The target was a DUF1433 domain-containing protein from Paenibacillus.

Target sequence: MLRWISKTSMILFFVAILTSCGGLSKAEKQEFYEKAIPIGQEYFKKYYDAEVEFNRYEVHLPMSSTIVLYGHVKDDPYTSLSLSLSLPSLKVNSAGGPGDFIKKRKSEDEANSQ

Starting minibinder sequence: SDEEFIKEVIELINKIRDIINKLIRAIRRVIRFLRRVRRNAARRGLSSGFTEKEREFLEDAISYLRYLLQQLRQSIERLIDVIKEYLN

A model of the two together, with the target as the first chain:
């Protein structure tokens, strides 16, 4: 995270977006998506030991301050996955997908001991 | 084990409840929005249709609702599977 951005500035940025009904431009949404991809790939590798490919996204502003990545396990297009991240921080919120895949999530202890 | 089963069931029920609360809040926001659209359309004399910004809001809201419904379906299916595996 850039040193120049404070928590107060991020809060004011989101309040301005939500109250103005302006939302993000298409270019801004694409920029968040591009930054989110490696974060999402790292998340699935860390907690699911899986390589993933993302192929689309949705920004749910103003209903929710989130971006959702959609994709699948590399070389297995039937294992479709989603990942929700908060905006603008790109903190991971939760993953979605088939039950057989999701149940294999590593605990924090398991993920950190690798 | 029984402890792992109970823990996972509780976590899934909490997740399902959270998703349902988000759905309810999102639906309430859409209803309030549609009421405002109706009032504004009456003032403008428009007989049909939404402005571009109004359409964008509805499309984004539908996308979010669809996402929440997908998450709800996945969580319920996982809960059913967890119960089936425990009961064999």
């Amino acid at each position: 995270m850039l040193r120049w951005i404070s928590k107060t500035s991020m809060i004011l940025f989101f309040v301005a977006i939500l109250t103005s009904c302006g939302g993000l431009s298409k270019a801004e949404k694409q920029e968040f998506y591009e930054k989110a991809i490696p974060i999402g790939q790292e998340y699935f590798k860390k907690y699911y030991d899986a390589e993933v490919e993302f192929n689309r996204y949705e920004v749910h502003l103003p209903m929710s301050s989130t971006i959702v990545l959609y994709g699948h396990v590399k070389d297995d297009p039937y294992t479709s996955l989603s990942l929700s991240l908060s905006l603008p921080s790109l903190k991971v919120n939760s993953a979605g997908g088939p039950g057989d895949f999701i149940k294999k999530r590593k605990s924090e202890d398991e993920a950190n001991s690798q | 084990s029984d402890e792992e089963f109970i823990k996972e069931v509780i976590e899934l029920i909490n997740k399902i409840r959270d998703i349902i609360n988000k759905l309810i809040r999102a639906i309430r926001r859409v209803i309030r929005f549609l009421r405002r659209v109706r009032r504004n359309a009456a003032r403008r004399g428009l007989s049909s249709g939404f402005t571009e910004k109004e359409r964008e809001f509805l499309e984004d809201a539908i996308s979010y609702l669809r996402y929440l419904l997908q998450q709800l379906r996945q969580s319920i299916e996982r809960l059913i599977d967890v119960i089936k595996e425990y009961l064999n």

No experimental measurements were used, and all structures and binding outcomes below are computational predictions.

The first round introduced p.Phe57Trp/p.Ser63Val, and binding was predicted to weaken. On the binder's second helix, Trp57 lay against target Pro62 and Met63 as phenylalanine had. Val63, lacking a hydroxyl, still touched target Glu58 but lost serine's hydrogen bond to it. Farther along, binder Gln74 lost its hold on target Gly97.

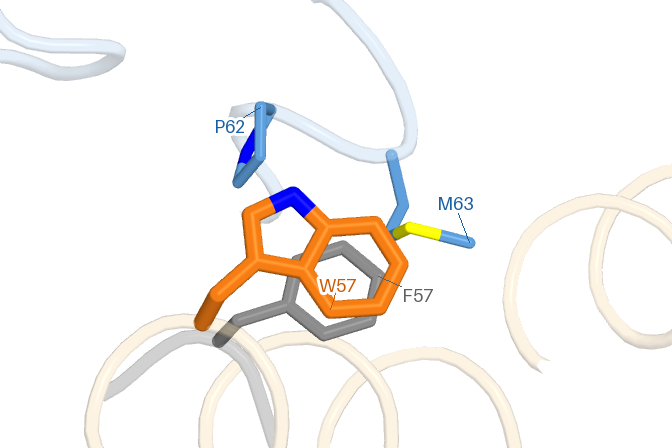
The p.Phe57Trp site beside target Pro62 and Met63, with the old side chain gray, the new one orange and target residues blue. Each close-up shows one of several predicted models, with close polar atoms joined by dashes; some don't hold up in repeat predictions, and the text doesn't count them.

Relative to the working design, still the starting sequence, p.Ser63Asn/p.Tyr67Asn sharply reduced predicted binding. Asn63 made no hydrogen bond to target Glu58. Binder Tyr67 had rested on target His60 and Val68, whereas the smaller, polar Asn67 reached only His60, suggesting that the ring supplied useful packing. Binder Gln74 again left Gly97, and binder Arg66 came close to the like-charged target Arg56.

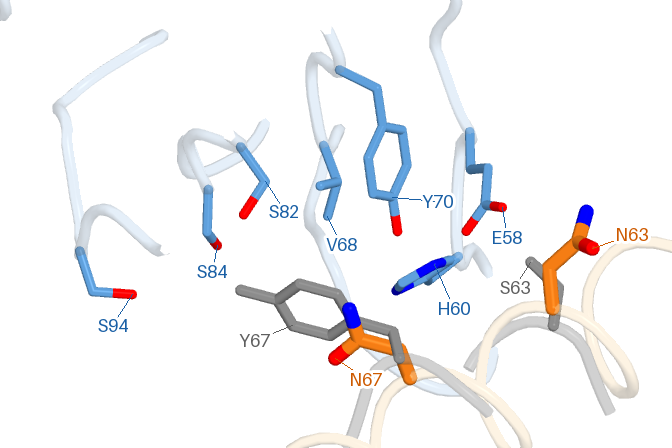
The p.Ser63Asn/p.Tyr67Asn sites with target Glu58, His60, Val68 and Tyr70.

The p.Lys15Glu/p.Gln74Ala variant performed worse than the working design in the predictions. Binder Gln74 had lain over target Gly96 and Gly97, hydrogen-bonding to the Gly97 backbone, and alanine kept none of this. Glycines leave the main chain exposed, which probably suits a long polar side chain. On the first helix, Glu15 also lost lysine's faint contact with target Ala95.

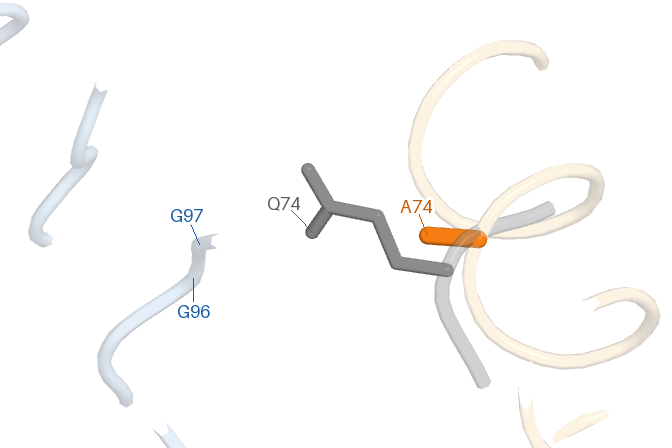
The p.Gln74Ala site with target Gly96 and Gly97.

With p.Ser63Asp/p.Tyr67Phe, the modelled interface bound less well. Phe67 preserved the packing on target His60 and Val68, but Asp63 replaced a hydrogen bond to target Glu58 with a neighbouring negative charge, and binder Gln74 lost its backbone bond. Repulsion was a plausible cause, although the missing tyrosine hydroxyl could not be excluded.

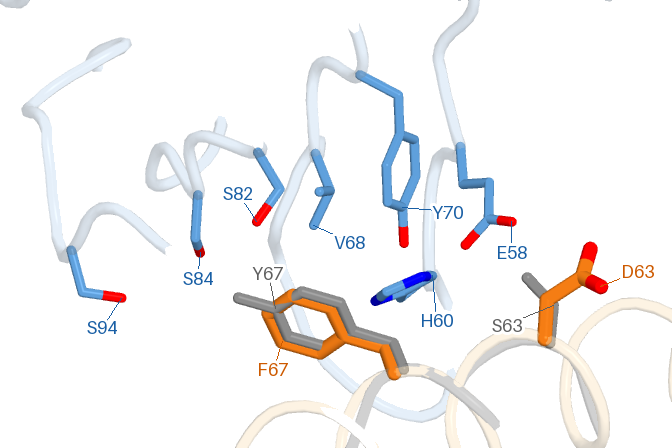
The p.Ser63Asp/p.Tyr67Phe sites with target Glu58, His60 and Val68.

The effect of p.Tyr67Ile/p.Gln71Ser was a large fall in predicted binding. The mutations removed the ring that sat on target His60 and Val68 and shortened the side chain that had hydrogen-bonded to target Ser82. The complex could not be modelled reliably, so the new contacts were unknown.

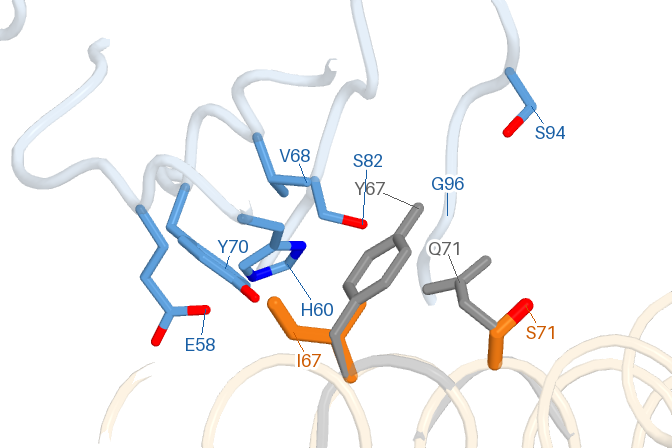
The p.Tyr67Ile/p.Gln71Ser variant laid onto the earlier design's pose, with target His60, Val68 and Ser82.

Against the target, p.Phe57Ile/p.Gln74Asp was computed to fare worse than the working design. Ile57 did not maintain phenylalanine's contact with target Pro62 and Met63, and Asp74 did not engage Gly96 or Gly97. Both replacements were shorter and probably lacked the reach.

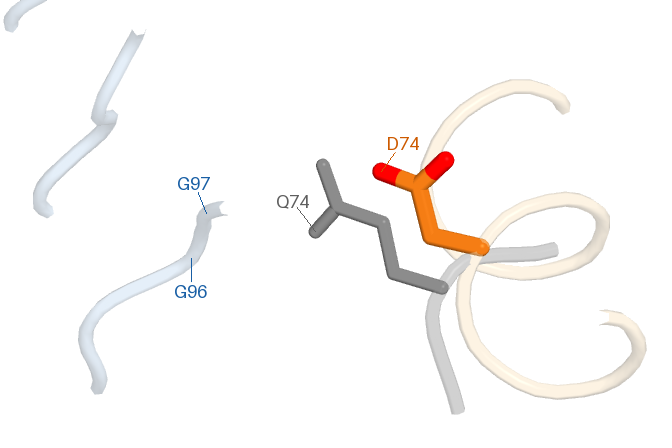
The p.Gln74Asp site with target Gly96 and Gly97.

For p.Gln74Glu/p.Arg78Gln, binding was predicted to strengthen, and this variant became the working design. Glu74, as long as glutamine, retained the packing and backbone hydrogen bond at target Gly97. Binder Arg78 had lain against target Lys103, whereas the neutral Gln78 settled on Ile102. Removing a positive charge beside that lysine may have helped, but neither mutation was tested alone. In this design, binder Ser63 bonded to target His60 as well as Glu58, while Gln71 only grazed the target.

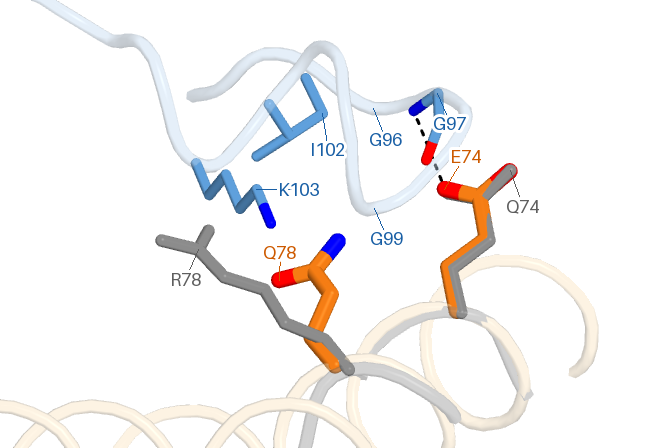
The p.Gln74Glu/p.Arg78Gln sites with target Gly97, Ile102 and Lys103.

On this new background, p.Arg29Asn/p.Glu74Ser greatly reduced predicted binding. Arg29 had extended from the binder's first helix to hydrogen-bond with the backbone of target Pro62 and Met63, but Asn29 merely rested on Met63. Ser74 hardly reached target Gly97, and binder Ser63 lost its bond to His60. Shortening both side chains had apparently released backbone anchors in separate parts of the site.

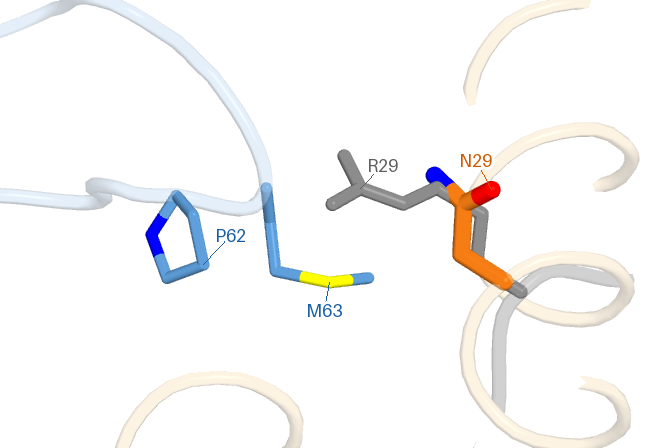
The p.Arg29Asn site with target Pro62 and Met63.

The p.Tyr67Ile/p.Gln71Asn variant performed far worse than the working design in the predictions. No dependable pose emerged. Because binder Gln71 had only brushed target Ser82, Ala95 and Gly96, replacing the flat ring on His60 and Val68 with a branched side chain was the likelier cause.

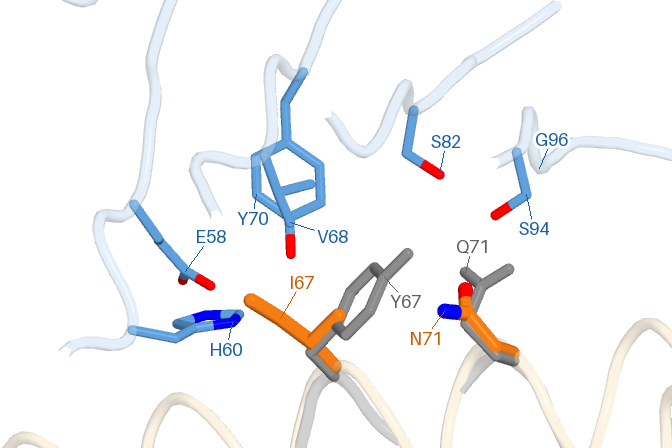
The p.Tyr67Ile/p.Gln71Asn variant laid onto the earlier design's pose, with target His60, Val68, Ser82 and Gly96.

With p.Tyr64Phe/p.Glu85Arg, the modelled interface bound about as well as before, and the working design was retained. Phe64 matched tyrosine's packing on target His60, Met63 and Ser64, suggesting that the hydroxyl was dispensable. Binder Glu85, salt-bridged to target Lys103 in the starting design, now scarcely touched it, and Arg85 placed a like charge there at no evident net cost.

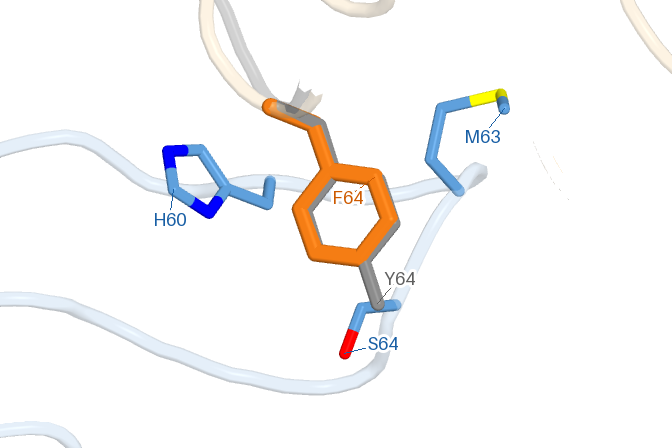
The p.Tyr64Phe site with target His60, Met63 and Ser64.

Predicted binding dropped steeply with p.Phe57Leu/p.Tyr67Pro. The model gave no trustworthy placement of the binder. The rings that had covered target Pro62 and Met63, and His60 and Val68, were both gone. Proline, which lacks a backbone amide hydrogen, may also have distorted the second helix.

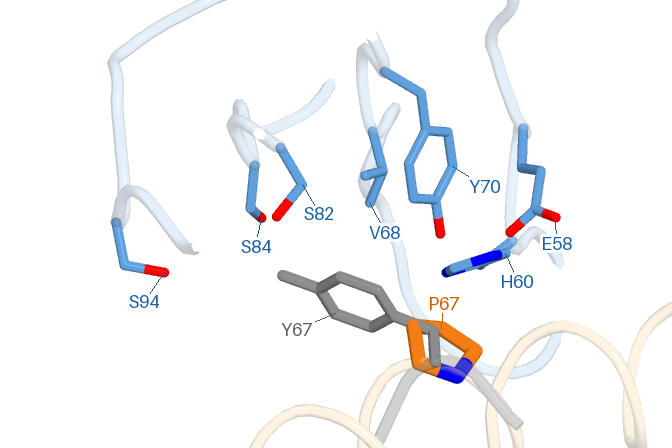
The p.Tyr67Pro site, with the variant laid onto the earlier design's pose, beside target His60 and Val68.

The p.Lys15Leu/p.Ala26Gln variant was computed to fare worse than the working design. Leu15 lost the marginal contact with target Ala95. Gln26 pressed on target Met63, which alanine had only skimmed, but binder Arg29 and Phe57 lost their contacts with Pro62, and Ala61 its contact with Met63. The added bulk seemed to crowd an already well-enclosed loop.

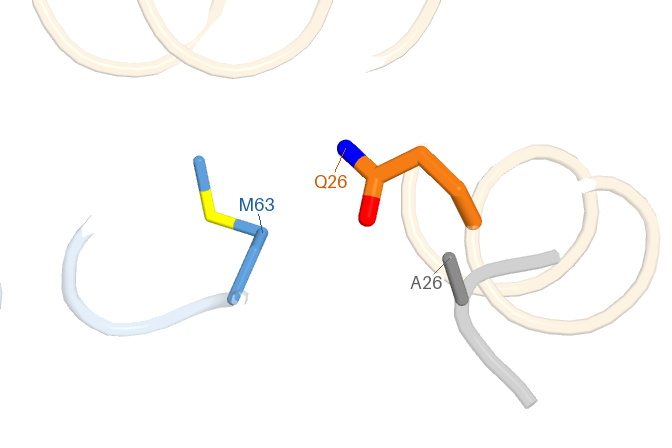
The p.Ala26Gln site with target Met63.

For p.Tyr67His/p.Gln71Glu, the interface was predicted to be weaker. His67 kept the packing on target His60 and Val68 and added a hydrogen bond to Tyr70. Glu71 only grazed target Ser94, and binder Ser63 lost its bond to His60. Retaining a ring may have limited the loss, but the new bond did not prevent it.

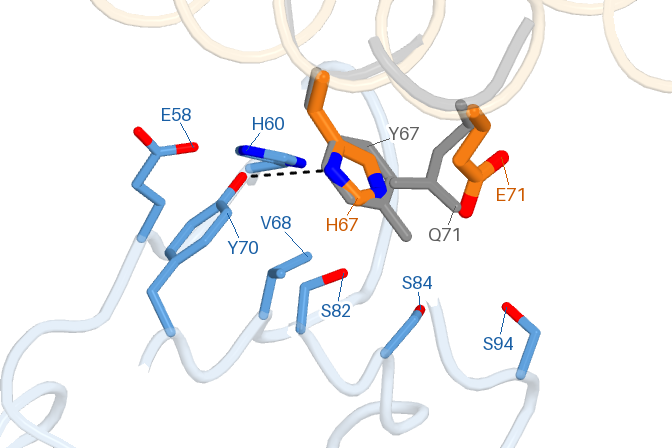
The p.Tyr67His/p.Gln71Glu sites with target His60, Val68, Tyr70 and Ser94.

Relative to the working design, p.Ser63His/p.Tyr64Leu lowered predicted binding. His63 lay against target Glu58 without serine's hydrogen bonds to Glu58 and His60, although binder Gln71 regained its bond to Ser82. Leu64 touched target His60, Met63 and Ser64 as tyrosine had, though perhaps less snugly than a flat ring.

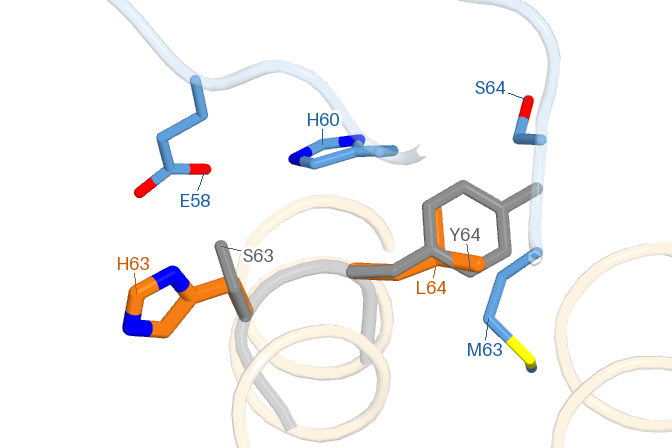
The p.Ser63His/p.Tyr64Leu sites with target Glu58, His60, Met63 and Ser64.

The p.Ser63His/p.Glu85Asp variant performed on par with the working design in the predictions and was not adopted. His63 again traded hydrogen bonds for packing on target Glu58, and Asp85 lost the faint contact with target Lys103. Serine's bonds therefore appeared replaceable, which pointed to Leu64 as the main liability in the preceding round.

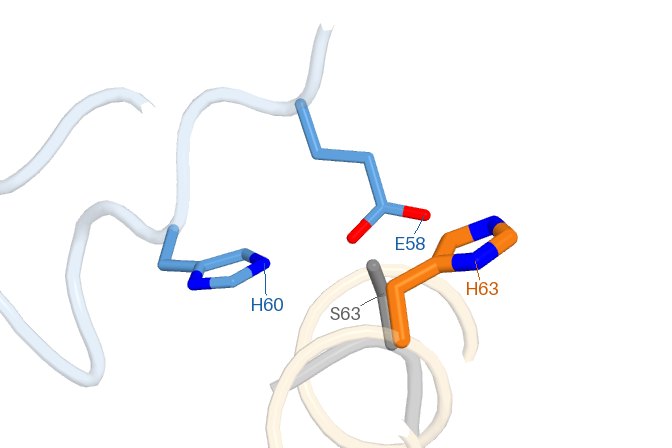
The p.Ser63His site with target Glu58 and His60.

With p.Ile10Arg/p.Asp60Thr, the modelled interface bound better, and both mutations were carried forward. Binder Asp60 had only skirted target Leu61, Pro62 and Met63, whereas Thr60 packed against target His60. An uncharged side chain with a methyl group plausibly suited this largely nonpolar loop. Neither isoleucine nor arginine at binder position 10 made a lasting target contact, so any contribution from that mutation was unexplained.

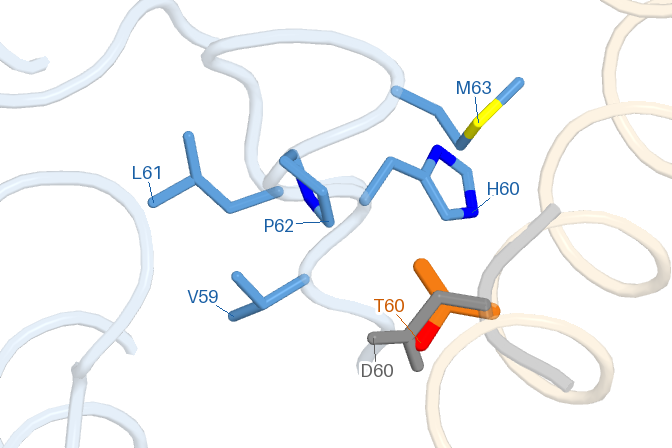
The p.Asp60Thr site with target His60, Leu61, Pro62 and Met63.

That variant, carrying p.Ile10Arg/p.Asp60Thr/p.Gln74Glu/p.Arg78Gln, was the best overall. Its interface was modelled with confidence, and it was predicted to bind far better than the starting design.

Final sequence: SDEEFIKEVRELINKIRDIINKLIRAIRRVIRFLRRVRRNAARRGLSSGFTEKEREFLETAISYLRYLLQQLRESIEQLIDVIKEYLN

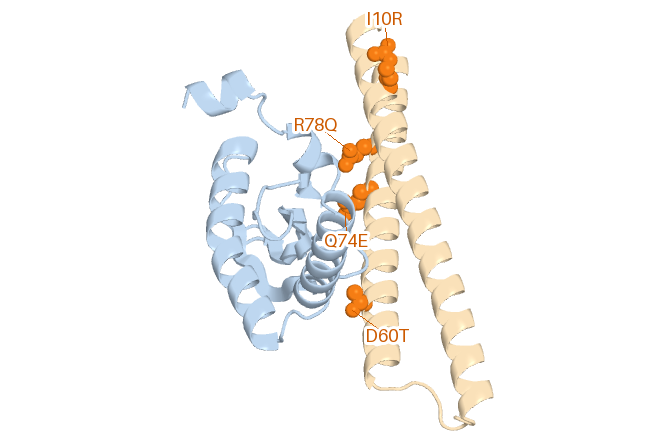
The final complex, with the target pale blue, the binder pale orange and side chains that differ from the start as orange spheres.

Taken together, the predictions favored a binder that enclosed target His60 through Ser64 with aromatic side chains at positions 57, 64 and 67. Phenylalanine suited 57, either tyrosine or phenylalanine served at 64, and tyrosine fared best at 67, where it also covered target Val68. Small residues at 26 and 61 left room for target Met63, and threonine at 60 added packing on His60. Long polar side chains anchored the binder to exposed target backbone, with Arg29 at Pro62 and glutamate or glutamine at 74 at Gly97. Serine suited position 63, with histidine tolerated, the best design kept neutral glutamine at 78, and position 85 appeared permissive. Although mutations were always tested in pairs, the predictions argued against a non-aromatic residue at 67 above all, and also against shortening 29 or 74, adding bulk at 26, or placing a negative charge at 63 beside target Glu58.